How can an antibody grip a surface where greasy side chains lie right beside acids and bases? That is the problem posed by this largely helical site on human nucleolar MIF4G domain-containing protein 1 (NOM1). Covering nonpolar surface tends to help, but it also takes water away from neighboring polar groups, which then need new partners.

The target sequence is: KKHVKGLLNRLSEPNMASISGQLEELYMAHSRKDMNDTLTSALMGACVTASAMPSRLMMEHVLLVSILHHTVGIEVGAHFLEAVVRKFDAIYKYGSEGKECDNLFTVIAHLYNFHVVQSLLIFDILKKLIGTFTEKDIELILLMLKNVGFSLRKDDALSLKELITEAQTKASGAGSEFQDQTRIRFMLETMLALKNND

The starting antibody Fv is: VH: QVQLVQSGAEVKKPGSSVKVSCKASGGPFDVHAMHWVRQAPGQGLEWIGRIIPKFDIANYNQKFKGRATITADKSTSTAYMELSSLRSEDTAVYYCARDHFYNNTFDIWGQGTLVTVSS VL: QIQLTQSPSSLSASVGDRVTITCSASQSIHYMYWYQQKPGKAPKAWIYYASSLESGVPSRFSGSGSGTDYTLTISSLQPEDFATYYCQQYYRYPLTFGGGTKVEIK

This is the structural model for those sequences.
Amino acid sequence: KKHVKGLLNRLSEPNMASISGQLEELYMAHSRKDMNDTLTSALMGACVTASAMPSRLMMEHVLLVSILHHTVGIEVGAHFLEAVVRKFDAIYKYGSEGKECDNLFTVIAHLYNFHVVQSLLIFDILKKLIGTFTEKDIELILLMLKNVGFSLRKDDALSLKELITEAQTKASGAGSEFQDQTRIRFMLETMLALKNND
Amino acid sequence: QVQLVQSGAEVKKPGSSVKVSCKASGGPFDVHAMHWVRQAPGQGLEWIGRIIPKFDIANYNQKFKGRATITADKSTSTAYMELSSLRSEDTAVYYCARDHFYNNTFDIWGQGTLVTVSS
Amino acid sequence: QIQLTQSPSSLSASVGDRVTITCSASQSIHYMYWYQQKPGKAPKAWIYYASSLESGVPSRFSGSGSGTDYTLTISSLQPEDFATYYCQQYYRYPLTFGGGTKVEIK
Repeated sequence: KKHVKGLLNRLSEPNMASISGQLEELYMAHSRKDMNDTLTSALMGACVTASAMPSRLMMEHVLLVSILHHTVGIEVGAHFLEAVVRKFDAIYKYGSEGKECDNLFTVIAHLYNFHVVQSLLIFDILKKLIGTFTEKDIELILLMLKNVGFSLRKDDALSLKELITEAQTKASGAGSEFQDQTRIRFMLETMLALKNND
Repeated sequence: QVQLVQSGAEVKKPGSSVKVSCKASGGPFDVHAMHWVRQAPGQGLEWIGRIIPKFDIANYNQKFKGRATITADKSTSTAYMELSSLRSEDTAVYYCARDHFYNNTFDIWGQGTLVTVSS
Repeated sequence: QIQLTQSPSSLSASVGDRVTITCSASQSIHYMYWYQQKPGKAPKAWIYYASSLESGVPSRFSGSGSGTDYTLTISSLQPEDFATYYCQQYYRYPLTFGGGTKVEIK
């Protein structure tokens, strides 16, 4: 529905309560399925772009999802998350020259920060990326740690320690196939700072 | 509506293995976590492990380390749990349950599969 | 591993009674989850995020708590509420359940 896109285009921290309230009214006036399909489509269009989205703007969009989850129903967040994960997987596997993959990964990070998903999912994803350990994987690991590293430390320091150990082992085995060893070093420094609560 | 249908009851001897299937229909399969939970007669619920089929990410309760294998076939929307080196204390009803990804609850459960391990 | 201790393990109560079930975690967690199970049936999701009711759950049910201590309360027990209730944590692997509280007719 074009009205939903208009509301999202105006979304900001000062008008969050007004926008969420108007969306709640639309949910009361229309089918849950139609509203979930429409809202998710509009949010994906706003958040999944070839260019990097400003972190604050993306956070506000994801915060809106979290609010509607509480006020309308859990199916709002579930529908959105499924779409995000499916799109991320498609872009991750086949690549994109734009920032769509990074943007989708950041959405997942914010879903964790706003308590839509649990730390266990984040650790599972990070362990998979460390296991495959490509240059793209390193950048995605850094992106996630930038957004949720301290929250992960607070939630489960033991799992974070295990993750760091696994990353150190993989980095030790990484040879000359990496063009830029600086990013691997920076990843390890970032992880060590998180472990040491810096 | 999403439904989970499990394979039928099994009687097994100690030392053997069992593989229980869980077929999903009426909704998405591959990106949601599928959990396995068991319940011994007259006892509570015990988590065995989970899989996220699309990403082939599995995690296990360490109690079952080396004995439990959880897999998924995305083309048939079917999850499997195999438990090896069976003992009499493995006698239980085995459930598959879908994780409602957003709120982390097991919102859809299979009907259960009774596995009896006896000499 | 996070241990969940439910109390009591069983109780007998009359229709109309107020019933309170507690669940204590061995360490602080973010949210408690609750399931209802009737004999011969699979469990049903009942309460999530400590206090939010699943769709179809009557308003006489409520959940509360934070940190390590959580409760499930039935304000006025009804005949269909006689079941076993399990608490569950989804904070760290392995996921764990409480031992269950069986609610029976007095």

Every structure and every effect on binding described here is computed, not measured. Residues are numbered sequentially along each chain rather than by an antibody scheme. Binder residues are marked heavy or light, and each mutant is made from the best design so far, called the parent.

## Heavy H100R

What happens when a histidine in CDR-H3 becomes a longer, positively charged arginine? Heavy H100R is predicted to strengthen binding, and this mutant becomes the parent. The histidine rests against target I74, and so does the arginine, so the contacts alone do not explain the gain.

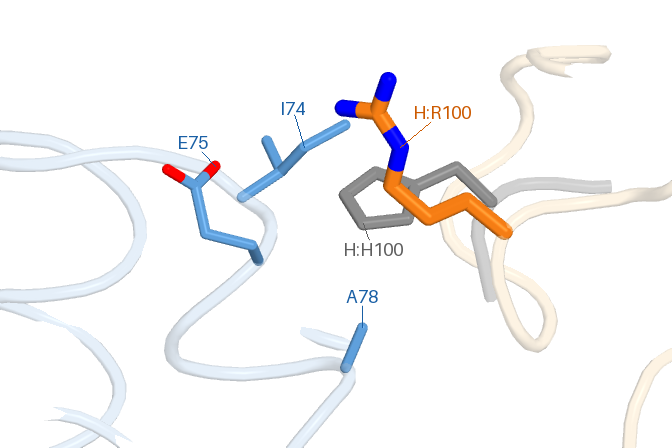
Heavy H100R is shown with the old side chain in gray, the new one in orange, and target I74, E75 and A78 in blue. Dashes in these pictures mark polar contacts in a single prediction; the discussion ignores those that don't recur across predictions.

## Heavy H32N

Can asparagine, which also forms hydrogen bonds, stand in for histidine in CDR-H1? Heavy H32N is predicted to be severely damaging, and the parent stays. The histidine makes a hydrogen bond to target E82, whereas the mutant cannot be placed on the target with confidence. Perhaps the shorter side chain fails to reach the acid, but so uncertain a structure cannot confirm that.

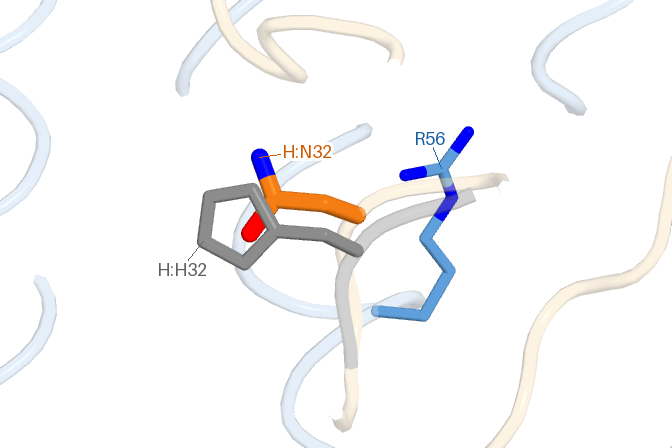
Heavy H32N is shown with target R56, with the old binder laid onto the new pose.

## Heavy F101H

Does it matter which ring occupies heavy position 101 in CDR-H3? Heavy F101H is a far poorer predicted binder and is set aside. The phenylalanine lies against target A78 and L81, and with histidine no reliable arrangement of the complex emerges. A compact polar ring may sit badly on these nonpolar residues, although this says little about other side chains.

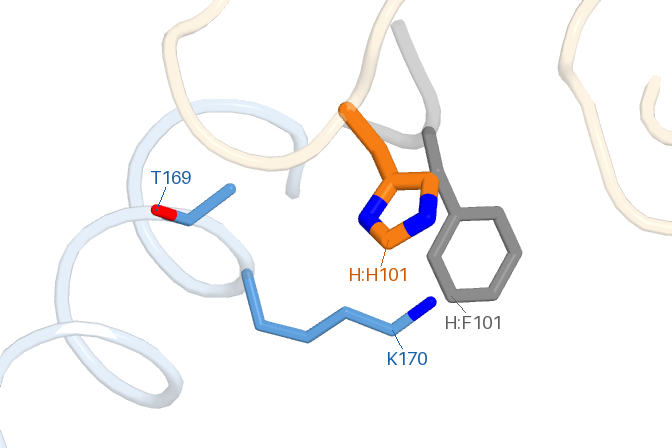
Heavy F101H is shown with target T169 and K170, with the old binder superimposed on the new pose.

## Heavy N103S

What if a CDR-H3 asparagine shrinks to serine? Heavy N103S is predicted to leave binding about the same, so the parent is retained. The asparagine has no consistent partner on the target, and the serine only grazes target I74. Elsewhere, light H30 gains packing against target D155, while heavy P28 loses it with target E82 and heavy I57 with target D124.

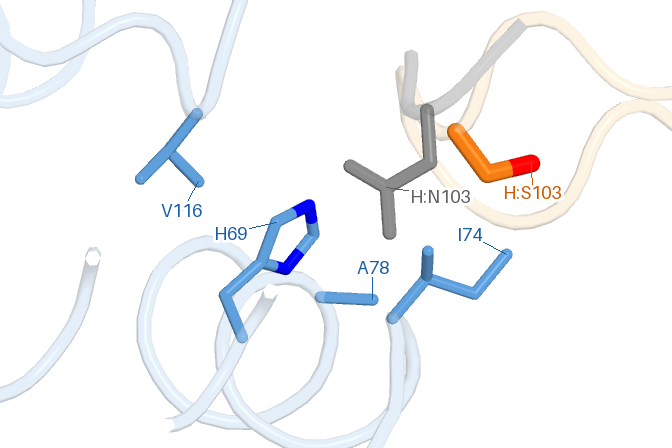
Heavy N103S is shown with target H69, I74, A78 and V116.

## Heavy N103G

And if that side chain goes altogether? Heavy N103G is computed to be favorable and joins heavy H100R in the parent. Where asparagine makes no lasting contact, glycine brings a backbone hydrogen bond to target Q118. Glycine can adopt backbone angles that are costly for both asparagine and serine, which may let the loop settle into this bond.

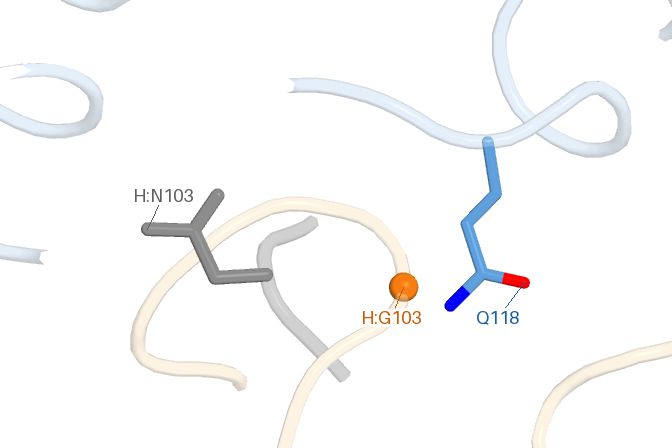
Heavy N103G is shown with target Q118, with the old binder laid onto the new pose.

## Heavy K54R

How does arginine compare with lysine in CDR-H2? Heavy K54R is predicted to be tolerated, without enough difference to replace the parent. Both residues lie against target D89 and form a salt bridge with it, and both sit near the like charge of target R86. Arginine also approaches target K93. The change appears to preserve a mixture of attraction and repulsion.

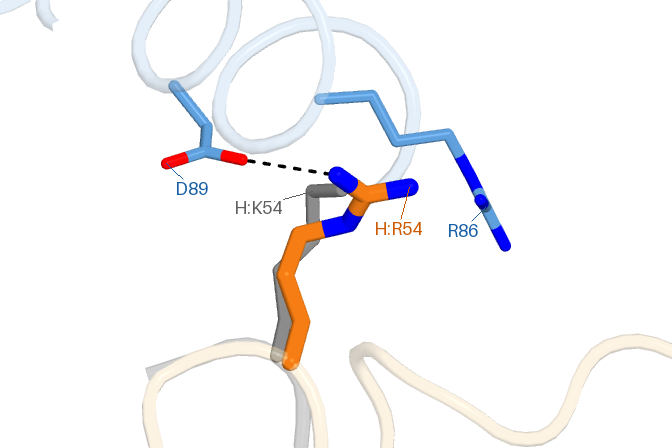
Heavy K54R is shown with target R86 and D89.

## Heavy R100N

What does a neutral amide do in place of the CDR-H3 arginine? Heavy R100N is expected to bind about as well as the parent, which keeps its arginine. In this parent, heavy R100 touches target I74 and also forms a salt bridge with target E75. Asparagine keeps only the I74 contact, which suggests that the charge itself contributes little overall.

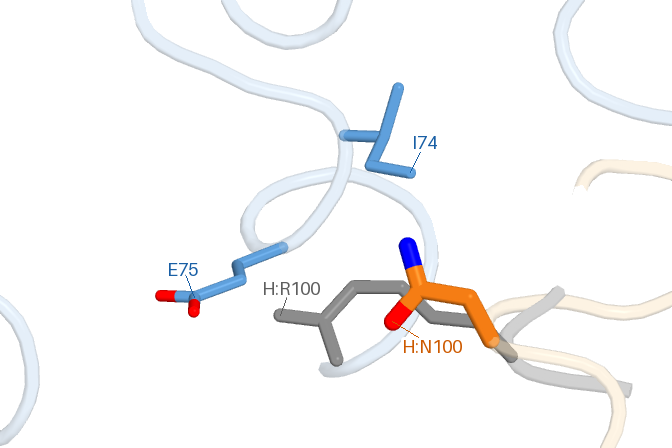
Heavy R100N is shown with target I74 and E75.

## Heavy K54I

Suppose the CDR-H2 lysine becomes a branched hydrocarbon: what follows? Heavy K54I is expected to be a much stronger binder, and the change is carried forward. Isoleucine gives up the salt bridge to target D89 but still packs against that residue, adds contact with target V85, and removes a positive charge from beside target R86.

Nearby, heavy F55 trades contact with target D89 for target F88, and heavy H32 gains packing and a hydrogen bond with target E82. Since lysine and arginine fare alike, a reasonable inference is that nonpolar packing and relief from repulsion together outweigh the salt bridge.

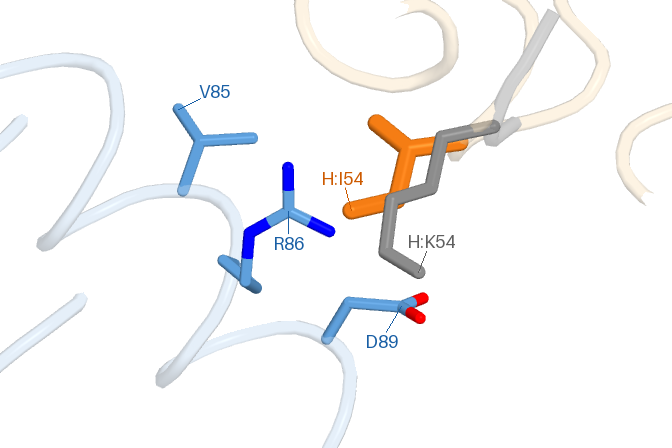
Heavy K54I is shown with target V85, R86 and D89.

## Heavy F101K

How does a flexible, charged chain fare in place of the CDR-H3 phenylalanine? Heavy F101K is computed to be roughly neutral and is not kept. In the current parent, the ring contacts target H69, I74, A78 and V116. Lysine still meets H69 and A78 and makes a hydrogen bond to the backbone of V116, while heavy R100 gains a salt bridge with target E82. Lysine's hydrocarbon stem may replace part of the ring while its tip finds a polar partner, a reach that histidine lacks.

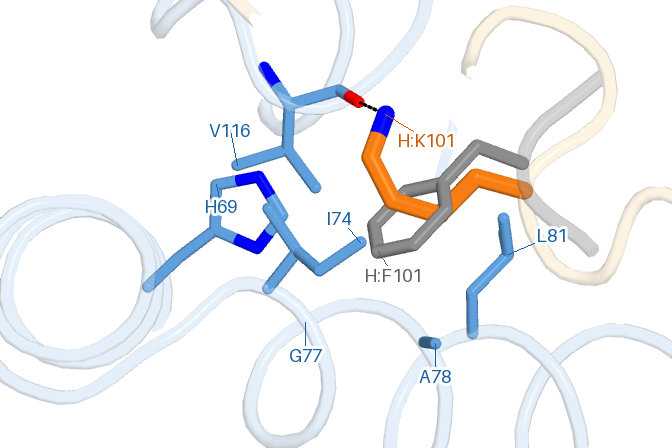
Heavy F101K is shown with target H69, I74, G77, A78, L81 and V116.

## Heavy N59K

What comes of putting a lysine in CDR-H2 beside a target aspartate? Heavy N59K is predicted to weaken binding, so the asparagine stays. That asparagine makes a hydrogen bond to target D124. Lysine loses the bond, forms no salt bridge in its place, and ends up near the like charge of target K127. Heavy H32 also loses its hold on target E82. Lost hydrogen bonding and new repulsion probably both contribute.

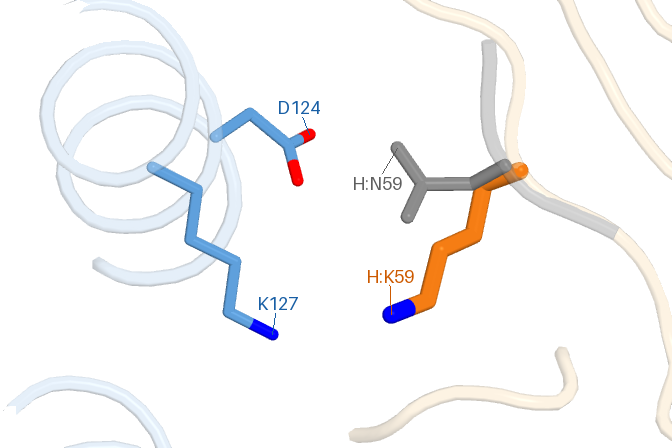
Heavy N59K is shown with target D124 and K127.

## Heavy F101L

What about a smaller, branched nonpolar residue at heavy position 101? Heavy F101L is a better predicted binder and becomes the parent. Leucine keeps the phenylalanine's contacts with target H69, I74 and A78 but drops V116, and heavy R100 switches its salt bridge from target E75 to E82. Leucine may simply fit this patch more comfortably, though the contacts do not settle the cause.

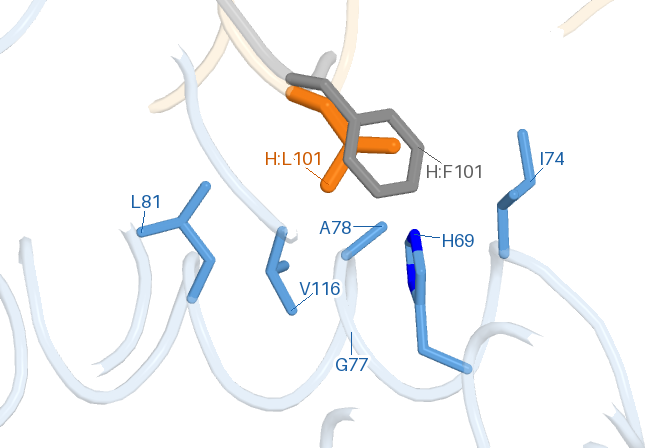
Heavy F101L is shown with target H69, I74, G77, A78, L81 and V116.

## Heavy V31R

How does the interface respond when a CDR-H1 valine becomes arginine? Predicted binding hardly moves with heavy V31R, and the parent stands. Both side chains lie against target E82 and R86, but arginine brings a like charge close to the latter. Heavy D30 loses its salt bridge with target R86, while heavy D56 gains one with target K128 and heavy R100 with target E75. These effects may cancel.

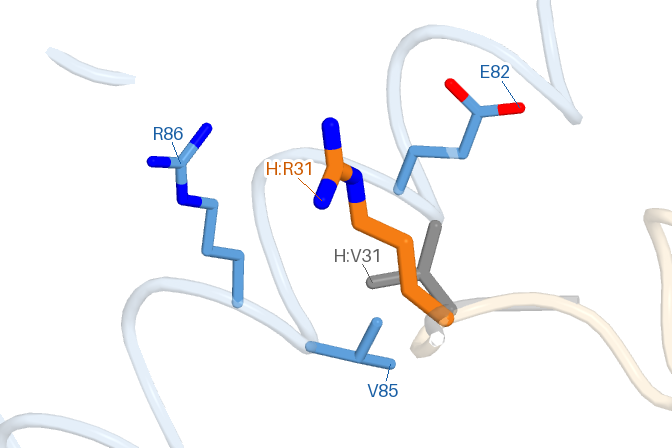
Heavy V31R is shown with target E82, V85 and R86.

## Heavy D30W

Which suits a target arginine better here, an acid or a broad aromatic ring? Heavy D30W, in CDR-H1, is computed to be unfavorable, so the aspartate remains. Tryptophan replaces the salt bridge to target R86 with packing. Heavy H32 also loses its contacts with target E82, and heavy I54 its contact with R86. New contacts elsewhere, including heavy F55 against target L121, apparently fail to compensate.

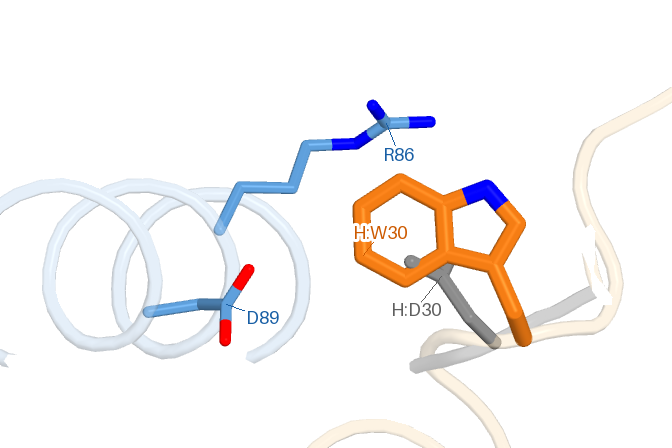
Heavy D30W is shown with target R86 and D89.

## Light Y49T

What difference does it make to shorten a CDR-L2 tyrosine to threonine? Light Y49T is predicted to be tolerated, with no clear gain, and the parent is unchanged. The tyrosine makes a hydrogen bond to target H69 and rests against target H70 and I74, whereas threonine has no persistent contact. Either those interactions are worth little, or a new salt bridge between heavy D56 and target K128 offsets their loss.

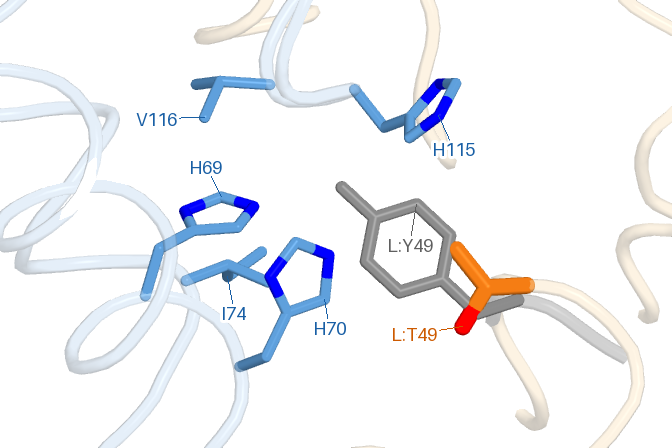
Light Y49T is shown with target H69, H70, I74, H115 and V116.

## What the site asks of a binder

The best design carries heavy K54I+H100R+F101L+N103G. It is expected to be a much stronger binder than the start, and its interface is modelled with confidence.

Its sequence is: VH: QVQLVQSGAEVKKPGSSVKVSCKASGGPFDVHAMHWVRQAPGQGLEWIGRIIPIFDIANYNQKFKGRATITADKSTSTAYMELSSLRSEDTAVYYCARDRLYGNTFDIWGQGTLVTVSS VL: QIQLTQSPSSLSASVGDRVTITCSASQSIHYMYWYQQKPGKAPKAWIYYASSLESGVPSRFSGSGSGTDYTLTISSLQPEDFATYYCQQYYRYPLTFGGGTKVEIK

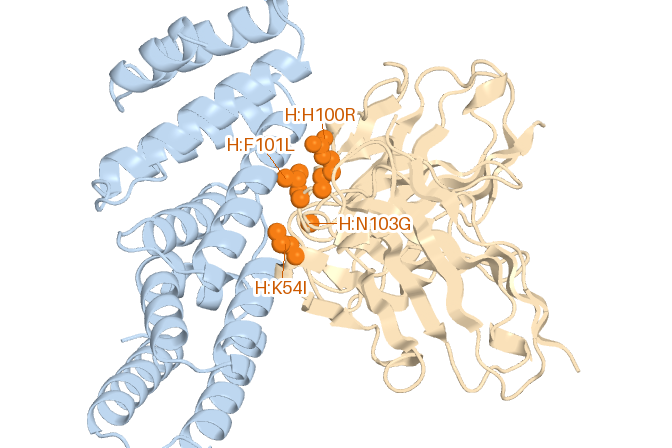
The whole final complex is shown with the target in pale blue, the binder in pale orange, and the side chains that differ from the start as orange spheres.

So what do the predictions favor? They favor branched nonpolar side chains at heavy 54, against target V85, and at heavy 101, against target I74 and A78, with isoleucine at heavy 54 giving the largest gain. They prefer glycine at heavy 103, with its backbone bond to target Q118. At heavy 100, arginine improves on histidine, but asparagine serves about as well.

They also favor keeping the polar pairings of heavy D30 with target R86, heavy H32 with target E82, and heavy N59 with target D124. Heavy 31 and light 49 each accept the one change tried. Heavy R50, F55 and Y102 and light Y90 to Y93 supply much of the remaining modelled interface, though no mutant tests them.

The predictions argue most strongly against asparagine at heavy 32 and histidine at heavy 101, and also against tryptophan at heavy 30 and positive charge at heavy 54 or 59. On this surface, a charge that approaches a target acid often approaches a target base as well.